# Building a nanobody against the DinB-like domain of Spirosoma rhododendri

Target, a DinB-like domain-containing protein from Spirosoma rhododendri: MDPLRHPIGTWQPQESYTLADIKQLVDQIRTLPDVYALVLADATPNDLQKQYRPGSWTVRQLIHHVADIHMLHFMRLKNALVNPGTPGILVDMDGWAALNEAQNAPVTDSLTMLKGIHQRIAFLAGSLQPEDLAVSYYHPIRQRDLTIPQALSMTVWHGEHHLAHIRLAMQSA

Starting binder, a nanobody: EVQLVESGGGLVQAGGSLRLSCVASGITLKNAIVAWYRQPPGNERDWVATILGNIIFYADSVKGRFTVSRDNAKNTLYLQMNSLEPEDTATYYCWDFPGQIWGQGTLVTVSS

Structure prediction before any mutation:
């Protein structure tokens, strides 16, 4: 257990989700980009270079990572609905974060991207039929199937997880 | 230097309630990022809850039963524990993320 790596604990999906649970997840997904924008609104260039622990990604890398991974989450959701049971797409997250683009691109680009992706995810999730809720894909790293509601909960957790990292980094000297 | 002192632990019967306190010095809790952890006898420390500004996150095992609150005037963090179960028996610690410091812990024993 490492508080700095998992400041809000690990992702713990429910075994099943009610319609009310799904509505709550959709609301969280819809609003999360605005929370990121608010937290970063006062960030100085020096703030964007801060880390939440020695050797971690910077604030700048974190927001680019969140936008990238939530784009991937959106693609996994769509592919699961069209081709159920196939393995989810994997990426080299450390390799992506090491790119010059991830280390230097404007954070506003990823804030804009995140807003658009989350609006698309929220629309997709809000239009699901009851039979879609049991649809799943295989997550090779987690070595398990994820249903559509479980995958949505992973997006919410991941966004809040890295928001916590950003808040921790912003409080460092 | 940052110091965290937990108190309020004790023996309580299953179904009962208890409120723990974490008094901070050397930091101002109003803007702090702090957490509650617990260590059951013979086990590793488990995450319980984290306060990030105005947002509070809870472990699934305590959701709906435990509530975190803060009194800025007293620079104190609280953990209200309701509907206690024997599995909640542990030494409870607060943790300050910026200072990377643990409190001394307060023992909670829940009898069946």

Residues are numbered sequentially along each chain as shown, not by an antibody scheme.

## The site

The target's site has two main parts. One is its N-terminal stretch, from M1 to P13, rich in proline and greasy side chains. The other is a helix running from E160 to Q171, which offers acidic E160, basic R167 and the small or greasy A164 and L168.

In the starting model, the binder's Y37, W95 and W102 pack against the target's P3, and W47 covers I8 and G9. In CDR2, T50 uses its side chain to hydrogen-bond the backbone of P7, L52 lies on A164 and R167, and F57 touches I8 and E160. In CDR3, F97 bridges the two parts, meeting P3, P7 and L168.

Both the structures and the verdicts on binding below come from computation; nothing here was measured in a laboratory.

## CDR1 and the end of CDR3

Trial 1 combines N31->D, I33->T and Q100->F. In the starting design, N31 makes a backbone hydrogen bond to the target's Q171, I33 packs on R167, L168 and Q171, and Q100 only grazes L4. The triple mutant comes out behind in the prediction, so the start remains the best design so far. Its modelled placement is too uncertain to read new contacts. One plausible factor is that threonine, smaller and more polar than isoleucine, covers the greasy part of this surface less well, but the three mutations can't be separated.

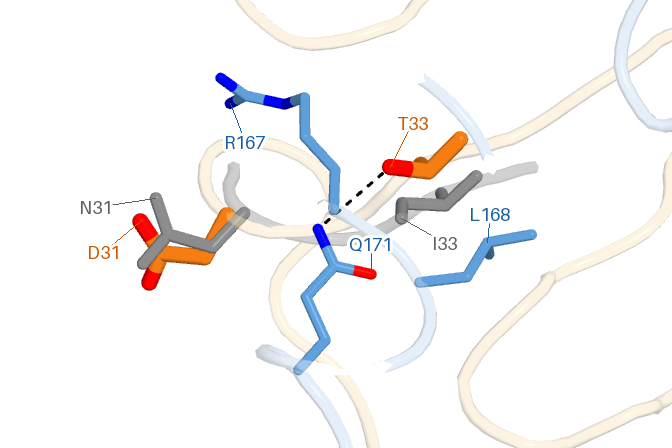
Close-up of I33->T and N31->D, with old side chains gray, new ones orange and the target's R167, L168 and Q171 blue. These views use one predicted model apiece and draw its polar contacts as dashes; the description keeps to bonds found in a majority of the models.

## CDR2 and CDR3 across the helix

Trial 2 makes one mutation, F57->H, where phenylalanine packs on the target's I8 and E160. It is predicted to be harmless, with computed binding essentially unchanged, and the start is kept. H57 rests on the same two residues. Histidine is also a flat aromatic ring, which probably lets it stand in for phenylalanine.

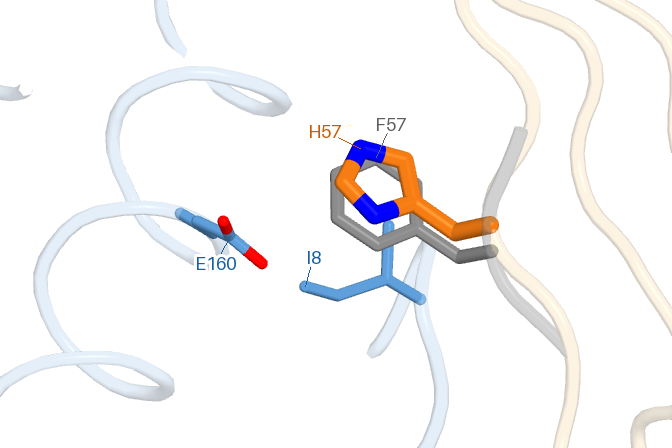
Close-up of F57->H beside the target's I8 and E160.

Trial 3 joins L52->G, I55->V and F97->N. L52 covers A164 and R167, I55 makes only slight contact with R167, and F97 packs on P3, P7 and L168. The set scores below the best design so far and is dropped. No trustworthy interface emerges for it. Glycine has no side chain and asparagine is polar, so a loss of greasy contact at 52 and 97 is a likely contributor.

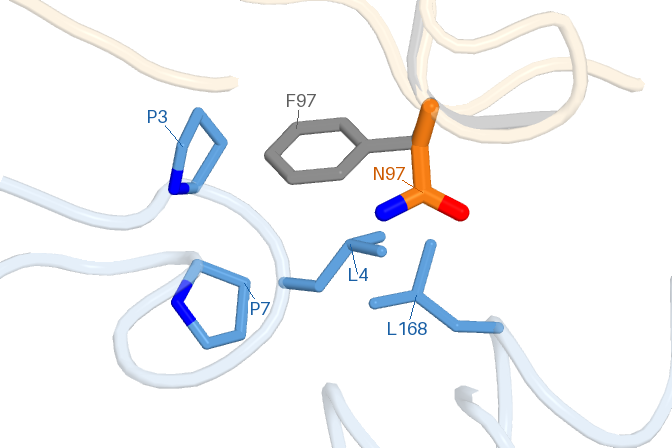
Close-up of F97->N laid onto the earlier design's pose, with the target's P3, L4, P7 and L168.

Trial 4 pairs I55->R with P98->N. Before the change, I55 has its slight contact with R167, and P98 just reaches Q171. Computed binding goes up by a large margin, and both mutations are carried forward. R55 now forms a salt bridge with E160, while N98 makes only glancing contact with L168, Q171 and S172. The pairing of opposite charges is the clearest candidate for the gain, although N98 may contribute.

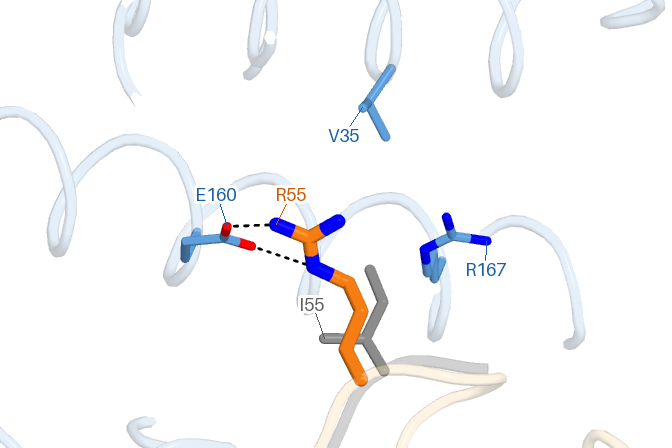
Close-up of I55->R with the target's V35, E160 and R167.

Trial 5 brings together L52->D, F57->S and F97->Y. The old residues are the three greasy contacts already met: L52 on A164 and R167, F57 on I8 and E160, F97 on P3, P7 and L168. The combination underperforms badly in silico and is set aside. The model can't settle on an interface, so replacement contacts are unknown. Two of the three greasy side chains become small and polar or charged, which probably costs packing; the share due to F97->Y is unclear.

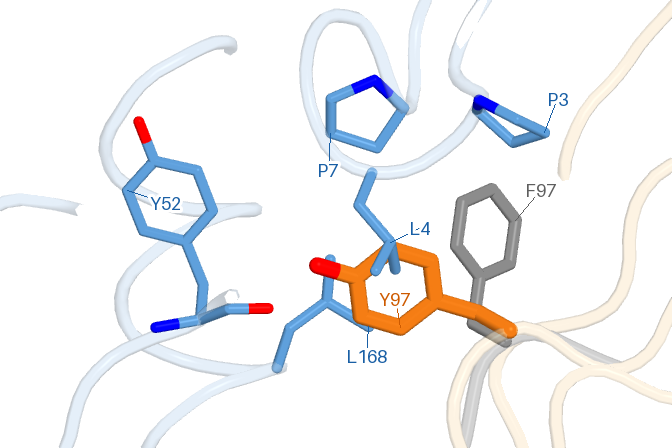
Close-up of F97->Y laid onto the earlier design's pose, with the target's P3, L4, P7, Y52 and L168.

## Position 53 in CDR2

Trial 6 is a single mutation, G53->D. The glycine has no lasting contact with the target. The aspartate is predicted to be helpful, and it joins the best design so far. D53 forms a salt bridge with the target's R167. Because nothing else changes, the gain belongs to this mutation, and the new pairing of opposite charges likely explains it.

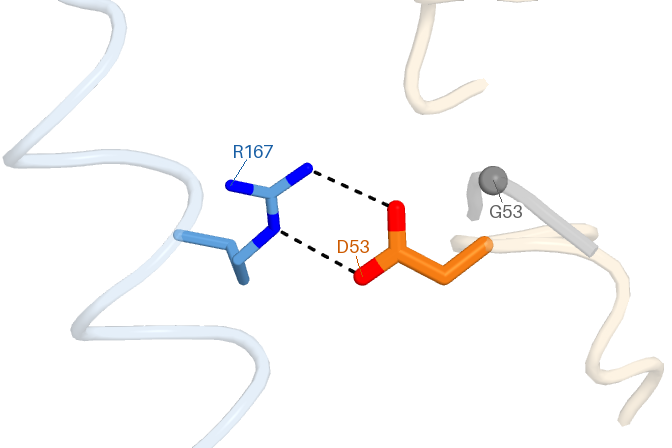
Close-up of G53->D with the target's R167.

## The tip of CDR3

Trial 7 tests F97->L alone, at the residue that spans P3, P7 and L168. Leucine comes out behind in the prediction, and F97 stays. L97 still packs on P7 and L168 but no longer on P3. Leucine is greasy too, so greasiness alone seems not to be enough; the larger aromatic ring probably matters for covering P3.

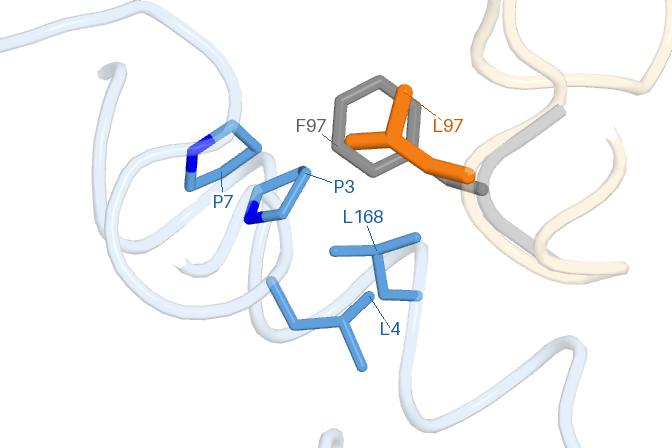
Close-up of F97->L with the target's P3, L4, P7 and L168.

## Loop residues in and behind the interface

Trial 8 combines A32->N, F57->H and G99->A. A32 and G99 have no steady contact with the target, while F57 packs on I8 and E160. The trio outperforms the best design so far in silico and replaces it. H57 keeps both of its neighbors, and N32 and A99 still touch nothing steadily. Elsewhere, R55 gains packing on L163, F97 gains L4, and N98 trades a hydrogen bond to the backbone of L168 for one to Q171, while the backbone hydrogen bond from D60 to Q12 disappears. These mixed shifts don't show which mutation helps.

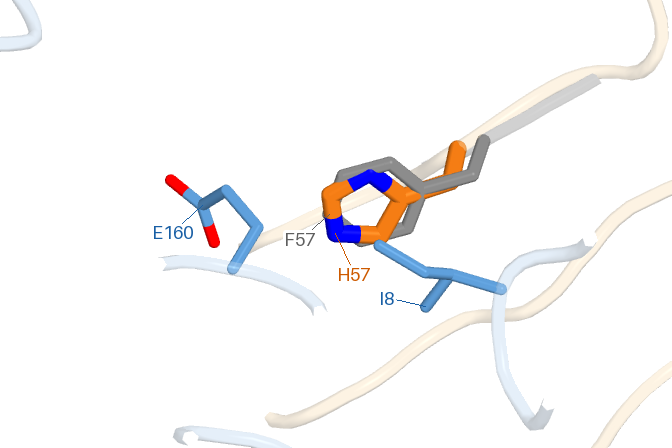
Close-up of F57->H with the target's I8 and E160, here in the trial 8 design.

Trial 9 sets I33->V, T50->S and Q100->N together. I33 packs on R167 and L168, T50 hydrogen-bonds the backbone of P7 and packs on I8, and Q100 brushes L4. Computed binding goes down sharply, and all three are discarded. V33 keeps L168 but loses R167, S50 preserves both of its contacts, and N100 loses its touch on L4. W102 also lets go of P3, while D60 regains its bond to Q12. Valine's smaller size could explain the lost R167 contact, but these modest changes don't fully account for so large a drop.

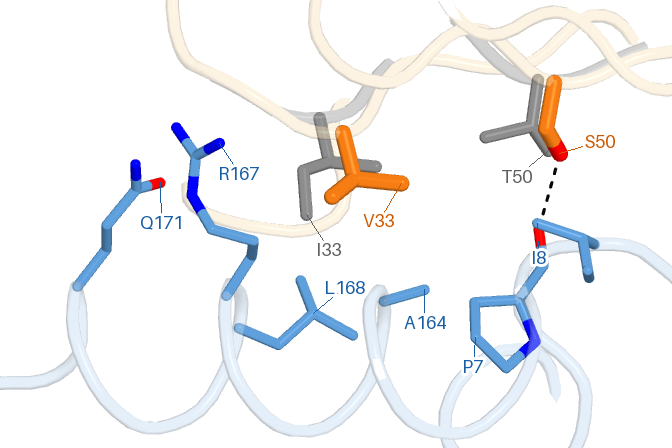
Close-up of I33->V and T50->S with the target's P7, I8, A164, R167, L168 and Q171.

Trial 10 groups V34->L, N54->T and I56->L, at three positions without steady target contact. The group scores above the best design so far and is carried forward. None of the new side chains gains a steady contact either. Around them, T50 packs on P7 and D60 again bonds Q12 through its backbone, while I33 loses R167. The effect may be indirect, but the contacts don't establish how it arises.

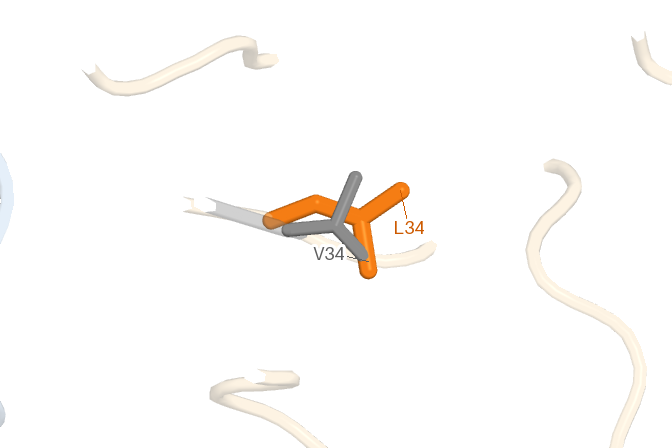
Close-up of V34->L, with no target residue close enough to be drawn.

## CDR2 and CDR3 revisited

Trial 11 couples R55->N with Q100->Y. R55 holds its salt bridge with E160 and packs on L163; Q100 barely reaches L4. The pair is predicted to be strongly harmful and is rejected. The new interface can't be modelled with confidence. Asparagine carries no charge and so can't replace the salt bridge, a likely part of the loss, though Q100->Y may also play a role.

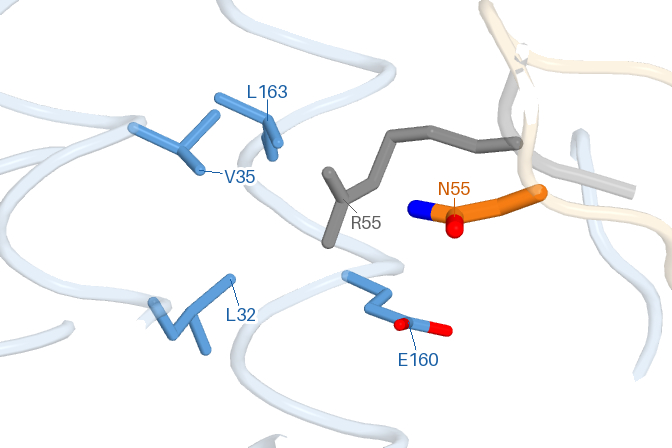
Close-up of R55->N with the target's L32, V35, E160 and L163.

Trial 12 joins L52->Y and R55->G. L52 packs on A164 and R167, and R55 has the same contacts with E160 and L163 as before. The double mutant falls far behind in the prediction, leaving the best design so far in place. Y52 actually adds contacts: it keeps A164 and R167, reaches I8, and hydrogen-bonds the backbone of E160 through its side chain. G55 touches nothing steadily. The added contacts evidently don't compensate, and the lost charge pairing at 55 is the probable reason.

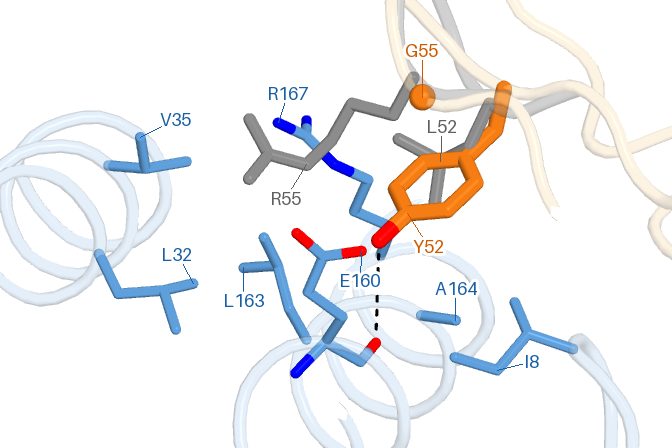
Close-up of L52->Y and R55->G with the target's I8, L32, V35, E160, L163, A164 and R167.

Trial 13 combines D53->S with F97->A. D53 is salt-bridged to R167, and F97 packs on P3, P7 and L168. Computed binding drops steeply, and neither mutation is kept. S53 has no steady contact, and A97 retains only L168, although Q100 now packs on L4. Losing a charge pair and most of an aromatic contact together plausibly accounts for the fall, without showing which loss weighs more.

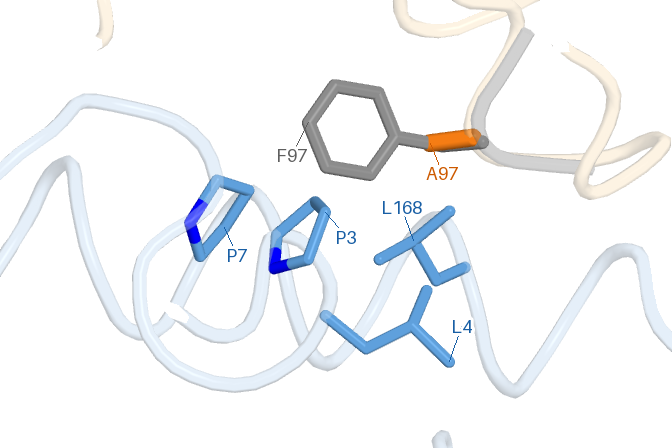
Close-up of F97->A with the target's P3, L4, P7 and L168.

Trial 14 mixes D53->G, H57->F and N98->P. D53 pairs with R167, H57 packs on I8 and E160, and N98 hydrogen-bonds Q171. The mixture scores far below the best design so far and goes no further. G53 makes no steady contact, F57 rests where H57 did, and P98 packs on Q171 without the hydrogen bond, while I33 regains R167. The missing salt bridge at 53 is a likely contributor, alongside the change at 98.

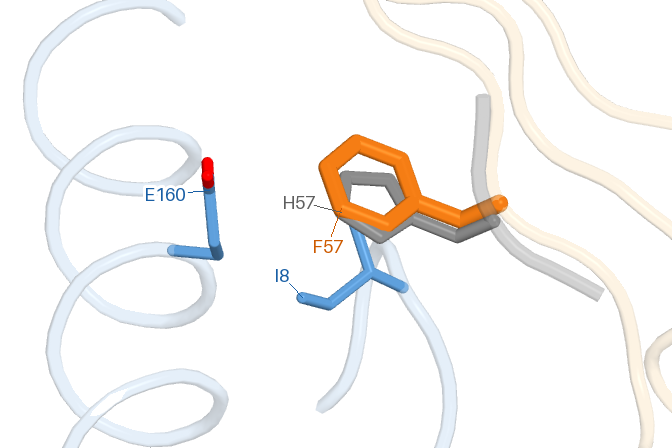
Close-up of H57->F with the target's I8 and E160.

Trial 15 unites H57->M, W95->I and Q100->V. H57 packs on I8 and E160, W95 on P3, and Q100 lightly touches L4. The trio is predicted to be severely harmful, so the best design so far stands. Its placement on the target is unresolved. Two aromatic side chains are lost at once, which may weaken packing, but no single mutation can be blamed.

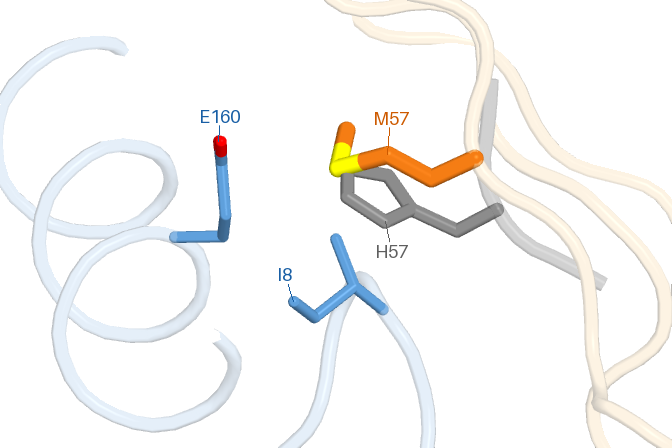
Close-up of H57->M with the target's I8 and E160.

## The final design

The overall best is the design that emerged from trial 10, predicted to bind far better than the start: EVQLVESGGGLVQAGGSLRLSCVASGITLKNNILAWYRQPPGNERDWVATILDTRLHYADSVKGRFTVSRDNAKNTLYLQMNSLEPEDTATYYCWDFNAQIWGQGTLVTVSS

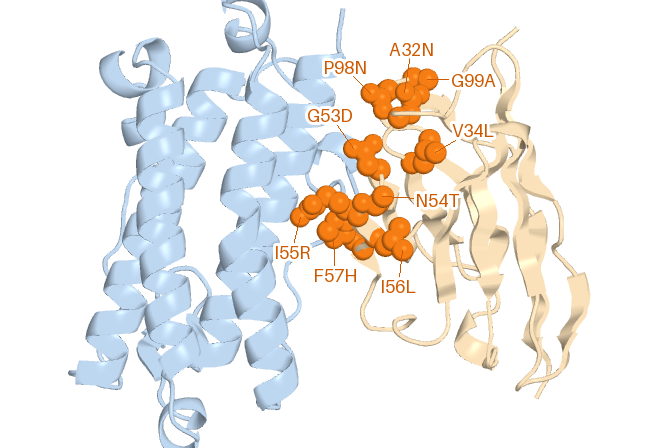
The whole final complex, with the target pale blue, the binder pale orange and the side chains that differ from the start shown as orange spheres.

## What this target wants from a binder

The predictions favor charges matched to the target's helix. An acid at 53 faces R167, and its benefit over glycine is shown in isolation. A base at 55 faces E160; arginine arrived with N98, but both later sets that removed it fell far behind.

They also favor a phenylalanine at 97, set between P3, P7 and L168. Leucine alone is worse there, and asparagine, tyrosine and alanine appear only in losing combinations. At 57, phenylalanine and histidine are nearly interchangeable in the starting design, while serine and methionine occur only in sets that lose.

Other advice is more tentative. Keeping L52, I33, T50 and W95 is prudent, since every set that changes them loses, but none was tested alone. The same holds for Q100, despite its slight contact. Y37, W47 and W102 contribute modelled packing on the N-terminal stretch and were never varied.

What to avoid, then, is stripping the charges from 53 and 55 or shrinking the aromatic side chain at 97. Positions without target contact still deserve attention: the changes at 34, 54 and 56 help as a group, for reasons the contacts leave open.